Engineer: The target is FlgN, a flagellar protein from Carboxydothermus, and the binder is a 63-residue minibinder.
Target: MEEGIKELFRKEVRLLAELLVIIDEQIQNILEQKIDDFSKNLQKMAGIATEVAEVEKERYAATYGRDFSDEDAEVITALKEHARKVQEKNETLTLLLRQELSFNQFLQKNLLPEGNNSILDRQV
Starting design: MLEEGFEEIKKLLEKLEKEKKENKDGKTYSTKVIIKIFKTNQEISKAFSILAKFINEEFERIN

Predicted starting complex, target first:
């Protein structure tokens, strides 16, 4: 594999490593209820997402239809391992987000200004 | 697919920043804004789930 293509793999790995750090921060921000810190990280997280998607697109186009040799195994394994870790941590974050949304949507529902203890509109 | 998802995320972030400014009095966010903050991350997380799956499937034969 050409050195220029290997550098695309390394750049993608570096960006995934940055993403792993941010996912850990978001998990911690939820656990500590640091909502402003959580919100500030959204811009950074989305920026990394854009960079990863751009590098991924370039790497895929450069490697499409090619066979890989044993010499390429190191950079490919690093990419797969980082992607696996992103998937695992992202699943944890997704569960926490679901719990937080459920709680906040419950609060929003119970803060209606008028009416009895029910929020049901009569649909006739 | 990923490109459409990122355009939606960009729109969500722009709208979120406007709402944070309109609804923050220097203390806390409203429940409505908090929900949007978490929903925005939910969309970003979906994009990363798709990306991670694509990478793993791309190199399955290298096991």
């Amino acid at each position: 594999m050409e050195e220029g293509i290997k550098e695309l793999f390394r750049k993608e790995v570096r960006l995934l490593a940055e993403l792993l750090v941010i996912i850990d921060e978001q998990i911690q921000n939820i656990l500590e209820q640091k909502i402003d810190d959580f919100s500030k990280n959204l811009q950074k997280m989305a920026g990394i997402a854009t960079e990863v998607a751009e590098v991924e697109k370039e790497r895929y186009a450069a490697t499409y239809g090619r066979d890989f040799s044993d010499e390429d195994a190191e950079v490919i394994t690093a990419l797969k391992e980082h992607a696996r870790k992103v998937q695992e941590k992202n699943e944890t974050l997704t569960l926490l987000l679901r719990q937080e949304l459920s709680f906040n949507q419950f609060l929003q529902k119970n803060l209606l200004p008028e009416g009895n203890n029910s929020i049901l509109d009569r649909q006739v | 697919m990923l490109e459409e998802g990122f355009e939606e995320i960009k729109k969500l972030l722009e709208k979120l920043e406007k709402e944070k400014k309109e609804n923050k009095d220097g203390k806390t966010y409203s429940t409505k804004v908090i929900i949007k903050i978490f929903k925005t991350n939910q969309e970003i997380s979906k994009a990363f789930s798709i990306l991670a799956k694509f990478i793993n499937e791309e190199f399955e034969r290298i096991n």
How does the starting design sit?

Analyst: Bear in mind that a model computes both the structures and the affinity outcomes here; none of this is measured. In the predicted pose, the binder's second helix does most of the work. Its I35, F38, F48, L51, I55 and F59 lie against a largely greasy surface of the target's helices, while N41, S45 and N56 hydrogen-bond to target Q26, N90 and Q87. The first helix adds F6 against target A49 and A53, and L13 against target L42. In the loop between the helices, Y29 meets target D36.

Engineer: The first design makes four substitutions: F6G, Y29Q, N41V and E58D. F6 and Y29 have the contacts you describe. N41 also lies against target F38, L42 and L97, and E58 forms a salt bridge with target R59 but sits close to the like-charged E56. What happens?

Analyst: The combination is expected to reduce affinity strongly, so the parent sequence stays. The model finds no dependable placement, so no new contacts can be read. F6G removes a whole aromatic side chain and N41V cannot keep the hydrogen bond to Q26; either may contribute, but the group can't be separated.

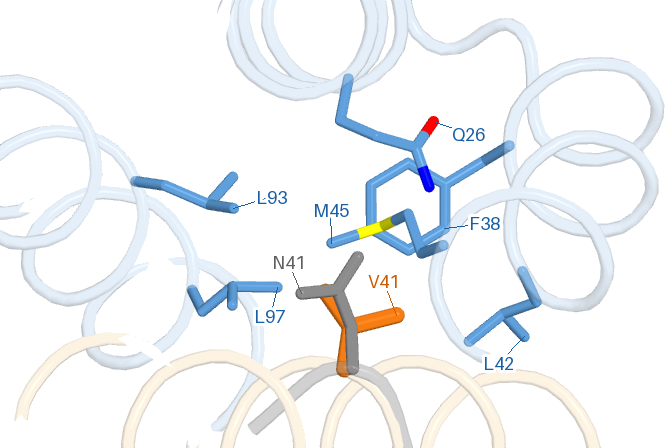
N41V in close-up, with the old side chain in gray, the new one in orange and target residues including Q26, F38, L42 and L97 in blue. Here and below, any dashes link polar atoms that lie close in one sampled model; the text follows the consensus of the predictions, so the two can differ.

Engineer: Next come L13W, I35M, L51K and F59Q. L13 touches target L42; I35 touches L101, N104, Q105 and Q108; L51 touches V52 and E56; F59 sits among F9, R59, F68, I76, L79 and K80.

Analyst: Affinity is again expected to fall sharply, and the parent sequence is kept. This pose is not trustworthy either. A plausible reason is that L51K and F59Q put charged or polar groups where greasy ones were, though L13W and I35M changed too.

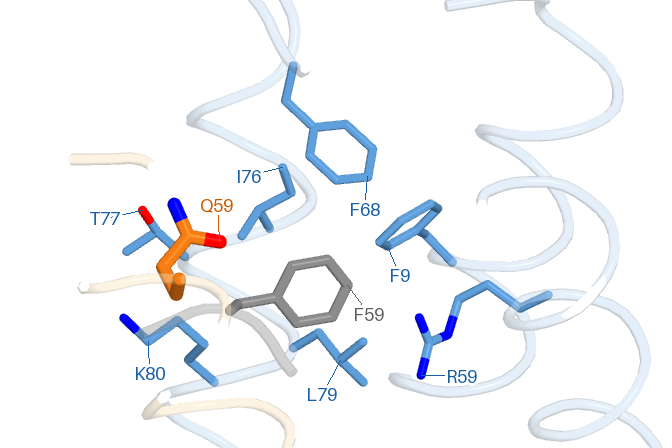
F59Q, laid onto the earlier design's pose, near target residues F9, F68, I76 and L79.

Engineer: What about Y29F, N41H, F59Y and N63G? Y29 hydrogen-bonds to target D36, N41 to Q26, F59 has the neighbors just listed, and N63 only grazes K80.

Analyst: This design is expected to reduce affinity, less drastically than the first two. The parent sequence stands. F29 loses the hydrogen bond to D36 but rests against I35. H41 keeps its bond to Q26 and reaches M45 and L93, and Y59 gains hydrogen bonds to R59 and T63 while leaving L79. The added contacts don't explain the loss; one possible cost is placing a polar hydroxyl in a mostly greasy site.

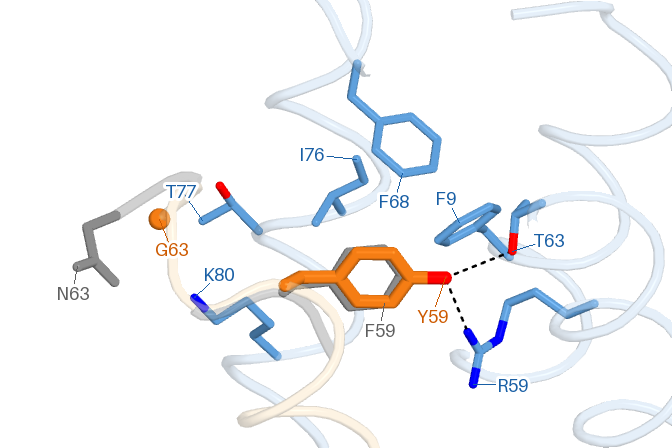
F59Y and N63G beside target residues F9, R59, T63, F68 and K80.

Engineer: The next design has T31V, I35E, I37N and Q42E. T31 touches target N104 and Q108, I35 spans L101 to Q108, I37 lies against F38 and S39, and Q42 meets L101.

Analyst: A loss of affinity is expected, so nothing carries forward. V31 reaches Q108 and L120. E35 keeps L101 and hydrogen-bonds to Q105, N37 hydrogen-bonds to S39, and E42 forms a salt bridge with R98. Those polar gains may not repay the greasy contact given up at 35 and 37, but the four effects are mixed.

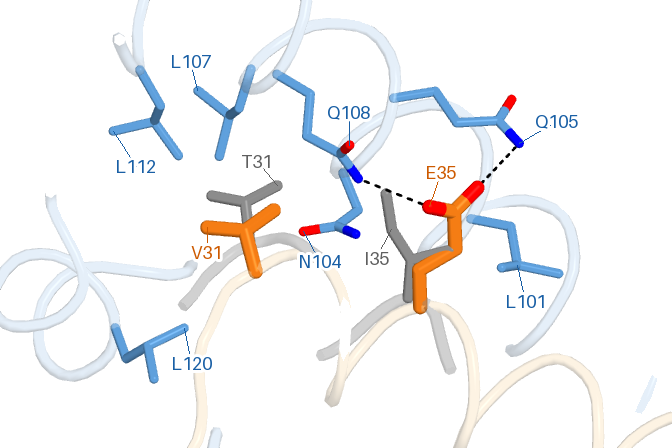
T31V and I35E, with target residues L101, N104, Q105 and Q108 nearby.

Engineer: Then N23L, S30I, F38Y and I62V. N23 and S30 have no steady contact with the target. F38 lies against target I30, I35, F38, L97, E100 and L101, and I62 against F68 and I76.

Analyst: Together they are expected to enhance affinity, and all four join the parent sequence. Y38 touches the same six residues as before, L23 and I30 still touch nothing steadily, and V62 only brushes F68. Elsewhere, I34 and I37 now reach target I35, while Y29 lets go of D36. The contacts don't show which substitution helps.

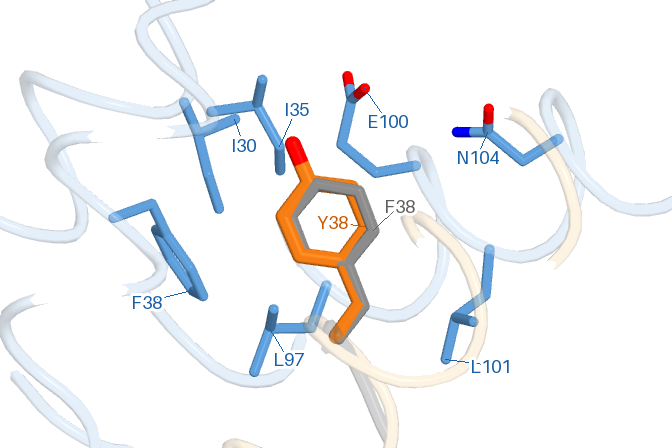
F38Y among target residues I30, I35, F38, L97 and L101.

Engineer: Now a single substitution, S45D. Both the backbone and the side chain of S45 hydrogen-bond to target N90.

Analyst: On its own, it is expected to reduce affinity strongly, and the parent sequence keeps S45. D45 hydrogen-bonds to N90, T94 and the backbone of E91, so it doesn't lack partners. The likely problem is its negative charge beside acidic E91. The pose also shifts, and binder I35 leaves N104 and Q105.

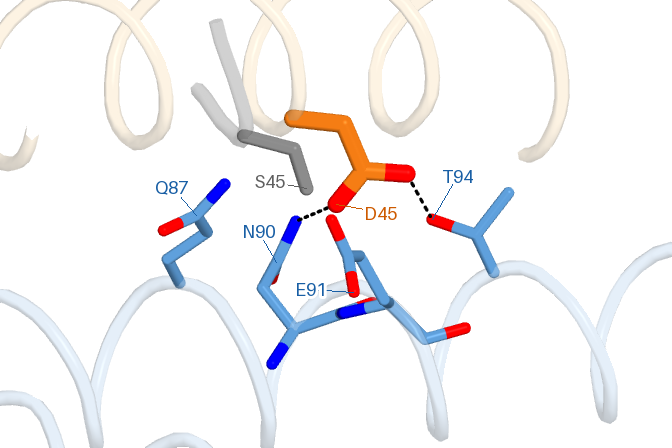
S45D near target residues N90, E91 and T94, with the old binder laid onto the new pose.

Engineer: And I34L alone? I34 rests against target I35 and N104.

Analyst: A large drop in affinity is expected, so I34 stays. L34 actually touches more, adding E100 and L101. However, the binder moves, K20 loses its hydrogen bond to S39, and I35 again leaves N104 and Q105. Leucine is as greasy as isoleucine, so its different shape may be what disturbs the fit.

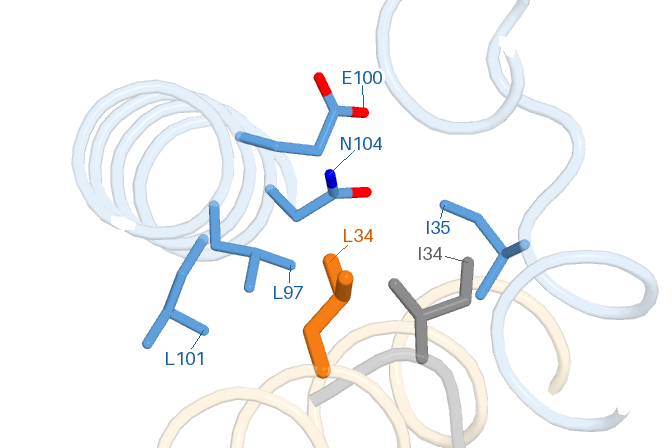
I34L beside target residues I35, E100, L101 and N104.

Engineer: Next is a group of four: F6W, I35L, N41Q and F48R. F6 now touches target T50 as well as A49 and A53, and N41 also reaches M45. I35 holds its usual four residues, and F48 sits among L19, M45, I48 and A49.

Analyst: The group is expected to weaken binding severely and is set aside. With no reliable pose, its new contacts are unknown. F48R would put a positive charge among greasy residues, a likely cost, but the other three can't be cleared.

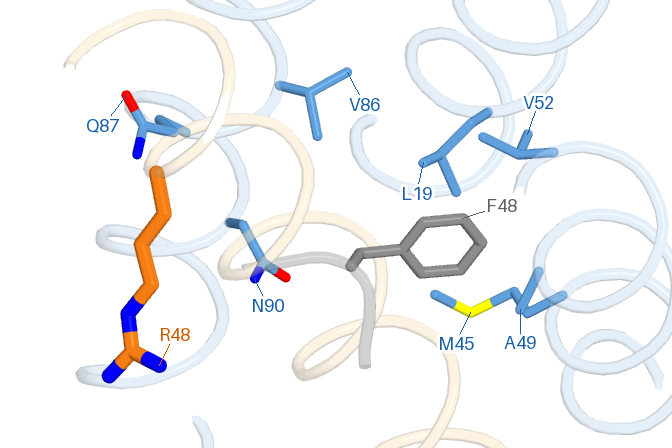
F48R, laid onto the earlier design's pose, near target residues L19, M45, A49 and N90.

Engineer: T31V returns, this time alone. In the current parent sequence, T31 only skims target N104, L107 and Q108.

Analyst: By itself, T31V is expected to enhance affinity, and V31 enters the parent sequence. It now rests firmly against N104 and Q108 and adds L112. Trading a hydroxyl for a purely greasy side chain probably suits L112. The earlier group containing T31V lost, but three other substitutions came with it.

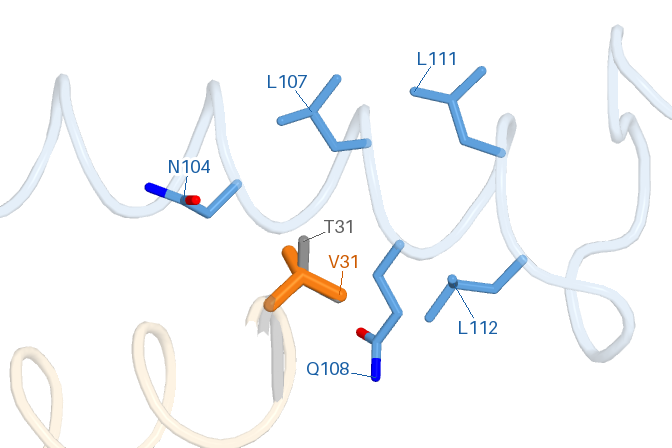
T31V beside target residues N104, L107, Q108 and L112.

Engineer: Then L16V, I34A, N41I and E58D. L16 lightly touches target S39 and L42, I34 meets I35 and N104, N41 bonds to Q26, and E58 pairs with R59.

Analyst: Affinity is expected to drop steeply, so the parent sequence is unchanged. The model can't settle on a pose. N41I can't hydrogen-bond to Q26 through its side chain, and that is one likely cost among several possible ones.

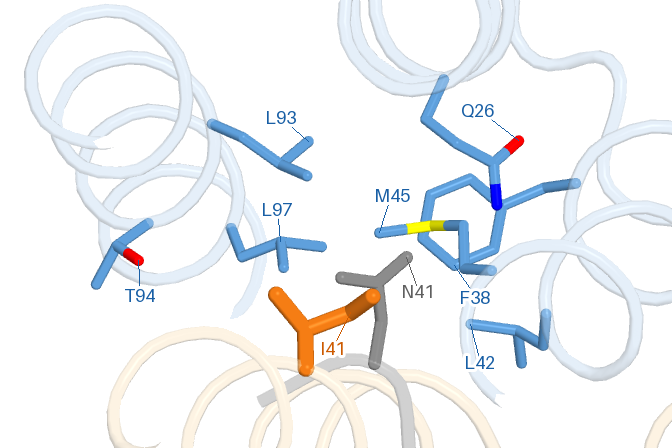
N41I near target residues Q26, F38, L42, M45 and L97.

Engineer: What do Y38L, T40V, N41D and S49K do? Y38 has six target neighbors from I30 to L101, T40 touches L42, N41 bonds to Q26, and S49 grazes N90.

Analyst: They are expected to reduce affinity by a wide margin; none is kept. L38 retains L97 and L101 and meets R98, but loses I30, I35, F38 and E100. D41 swaps Q26 for a hydrogen bond to T94, V40 stays on L42, and K49 barely reaches Q87. Losing the aromatic ring at 38 may well matter, though the whole pose shifts.

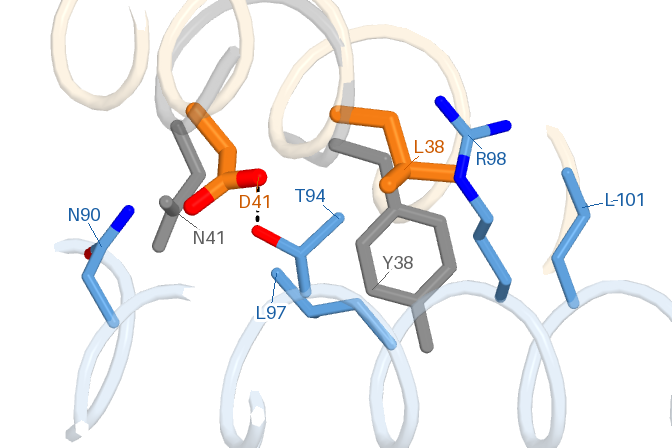
Y38L and N41D near target residues T94, L97, R98 and L101, with the old binder laid onto the new pose.

Engineer: S45D is tested again, now with V31 in the parent sequence. S45 still makes both hydrogen bonds to target N90.

Analyst: The new background doesn't rescue it: S45D is still expected to reduce affinity strongly, and S45 remains. D45 hydrogen-bonds to N90 and T94 and lies against E91. As before, the pose shifts and I35 leaves N104 and Q105. Repulsion from E91 remains the simplest inference.

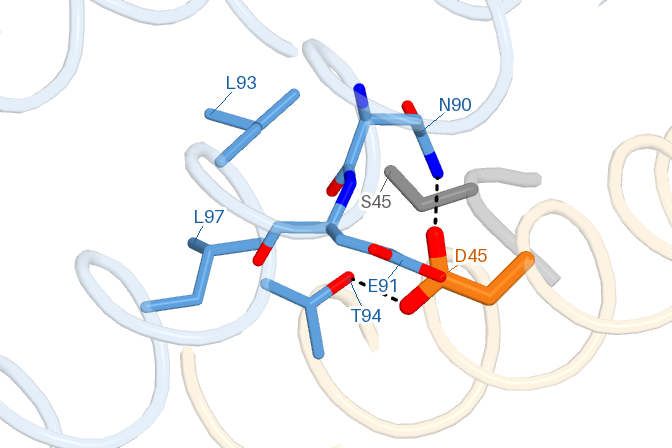
S45D near target residues N90, E91 and T94.

Engineer: Another four: L13E, K20E, Y38N and E58Y. L13 touches target L42, K20 hydrogen-bonds to S39, Y38 has its six neighbors, and E58 pairs with R59.

Analyst: This set is expected to cost a great deal of affinity and goes no further. No pose is firm enough to interpret. L13E sets a charge against greasy L42, and Y38N gives up a large aromatic; both are plausible causes, neither isolated.

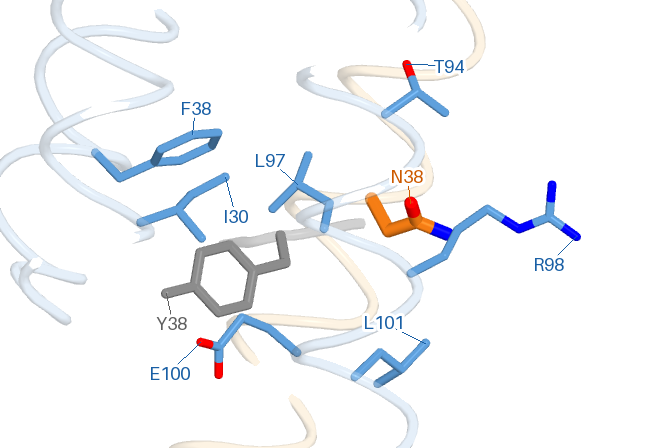
Y38N among target residues I30, F38, L97, E100 and L101.

Engineer: Next, I35E, S49K, F54I and E58Q. I35 spans target L101, N104, Q105 and Q108, S49 grazes N90, F54 lies against E56 and Y60, and E58 pairs with R59.

Analyst: It is expected to reduce affinity, plainly but not drastically, and the parent sequence holds. E35 keeps only L101, and I54 keeps only Y60. Q58 does better on paper, with hydrogen bonds to R59 and T63, and K49 rests on Q87. A charged side chain against L101 is a likely weakness, but the substitutions are not separated.

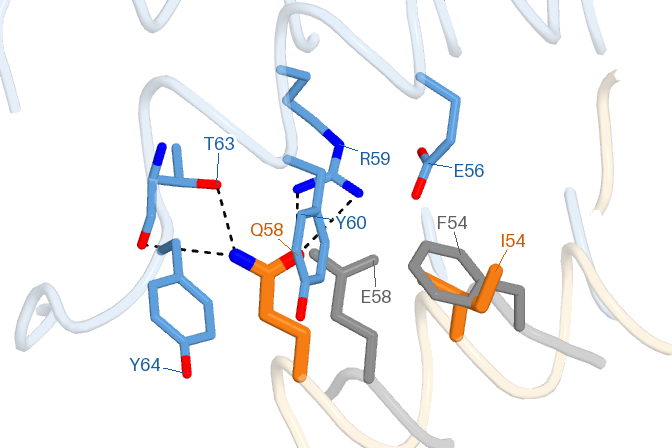
F54I and E58Q near target residues E56, R59, Y60 and T63.

Engineer: And L2V, Y29S, I37M and N56D? L2 grazes target A53, Y29 now rests against L112, I37 lies against I35, F38 and S39, and N56 hydrogen-bonds to Q87.

Analyst: Affinity is expected to stay about the same, so the parent sequence isn't replaced. V2 still grazes A53, S29 loses steady contact, M37 adds L42, and D56 only skims Q87. Methionine's extra reach may offset losses elsewhere, though that is uncertain.

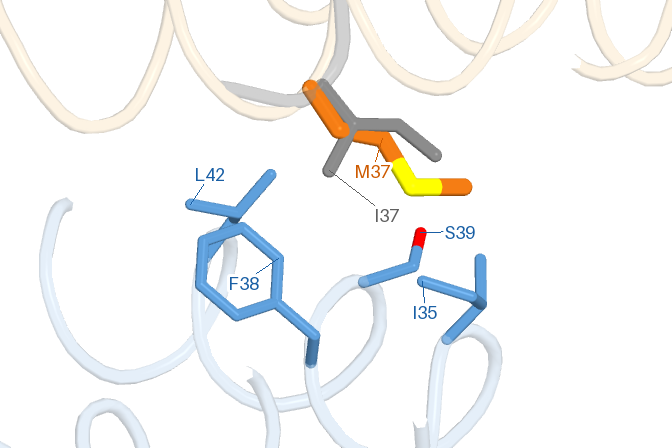
I37M near target residues I35, F38, S39 and L42.

Engineer: Then I34F, I37M, L51M and F59Y. I34 touches target I35 and N104, I37 touches I35, F38 and S39, L51 touches A49, V52 and A53, and F59 keeps F9, R59, F68, I76 and K80.

Analyst: The prediction is a severe loss of affinity, and the old residues stay. F34 reaches L97, E100 and L101 but leaves I35. M37 turns to I30, I35, F38 and L97, M51 moves to L16 and A83, and Y59 again hydrogen-bonds to R59 and T63. The larger F34 may force the shift in pose, which once more takes I35 off N104 and Q105.

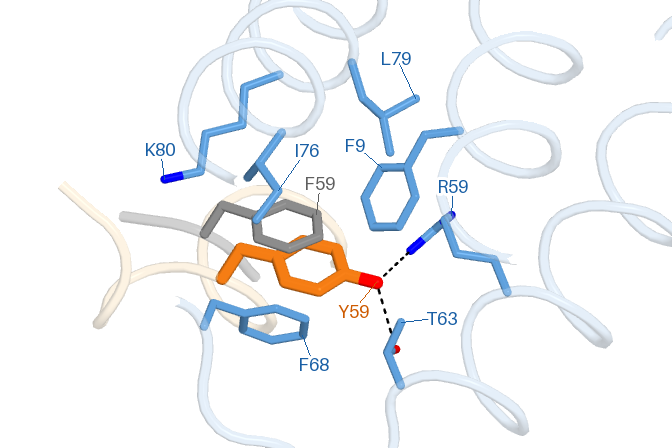
F59Y near target residues F9, R59, T63, F68 and I76.

Engineer: How about I35R, Q42W, F48Y and E60K? I35 has its four usual contacts, Q42 touches target L97 and L101, F48 touches L19, I23, M45, A49 and N90, and E60 brushes K80.

Analyst: A steep fall in affinity is expected, and the parent sequence is retained. The placement is too uncertain to give contacts. E60K would bring two positive charges together near K80, and I35R would place another by L101; either could hurt.

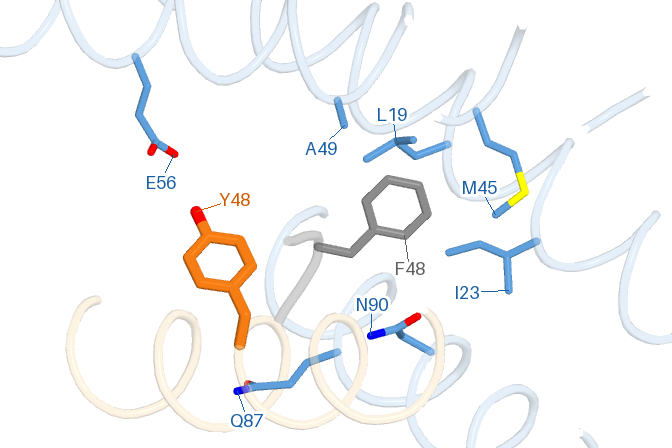
F48Y, laid onto the earlier design's pose, near target residues L19, I23, M45, A49 and N90.

Engineer: N56D comes back on its own. N56 hydrogen-bonds to target Q87.

Analyst: Alone, it is expected to reduce affinity strongly, so N56 stays. D56 loses Q87 and only brushes K80, while I35 leaves N104, Q105 and Q108. The lost hydrogen bond is a likely part of this. Why the earlier group with N56D came out level is not clear from the contacts.

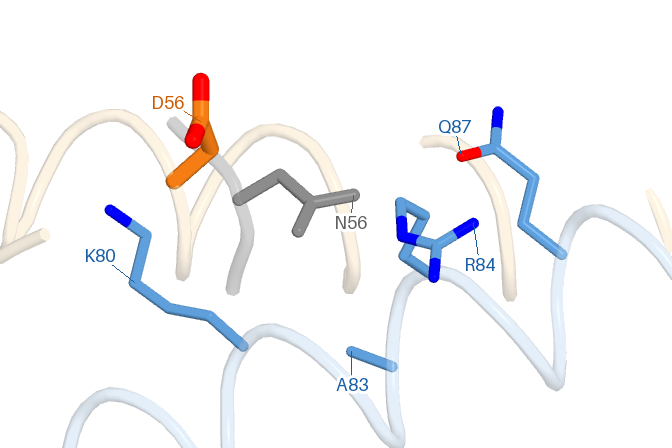
N56D near target residues K80, A83, R84 and Q87.

Engineer: Next, F6M, Y29L, A52E and F54L. F6 touches target A49, T50 and A53, Y29 touches L112, A52 touches A83, and F54 touches E56 and Y60.

Analyst: This group is expected to reduce affinity, and the parent sequence stands. M6 loses A53, L29 only grazes Q108, E52 reaches A83 and Q87, and L54 barely meets E56. Replacing two aromatics with smaller contact areas is a reasonable suspect, without proof for either one.

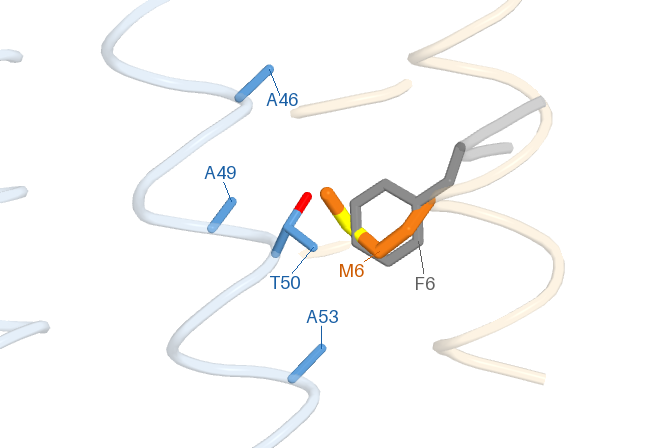
F6M near target residues A49, T50 and A53.

Engineer: Which sequence is the overall best?

Analyst: It is the parent sequence that gained V31, carrying N23L, S30I, T31V, F38Y and I62V. Its affinity is predicted to be far better than the starting design's.
Final design: MLEEGFEEIKKLLEKLEKEKKELKDGKTYIVKVIIKIYKTNQEISKAFSILAKFINEEFERVN

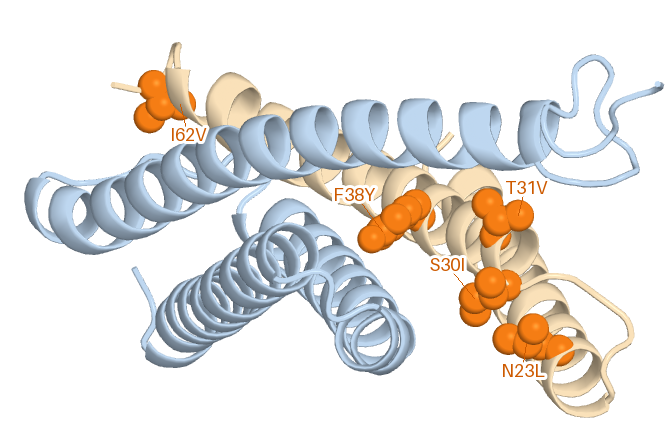
The whole final complex, with the target in pale blue, the binder in pale orange and the side chains that differ from the start as orange spheres.

Engineer: What does this target want from a binder?

Analyst: The predictions favor a second helix that is greasy where it meets the target, with a few well-placed polar groups. The clearest evidence comes from substitutions tried alone. Position 31 favors valine, near target L112. Position 34 favors isoleucine over leucine. Position 45 favors serine, which bonds to N90 without putting a negative charge by E91. Position 56 favors asparagine for Q87, although N56D was tolerated in one group.

The rest is less certain, because those substitutions came in groups. At 35, isoleucine is the safe choice: methionine, leucine, glutamate and arginine all appear only in losing designs, and I35 often loses contacts when the pose shifts. Large aromatics look right at 6, 38, 48, 54 and 59. Tyrosine at 38 arrived with a gain, whereas at 48 and 59 it appears only in losing groups. Asparagine at 41, bonded to Q26, and glutamate at 58, paired with R59, also outlast every group that replaced them. Positions 29 and 37 look more forgiving, since Y29S and I37M sat in the group that came out level.

What to avoid, then, is charge against the greasy surface, negative charge near E91, and trust in contact counts alone: I34L and S45D both gain neighbors, yet both are predicted to bind far less well.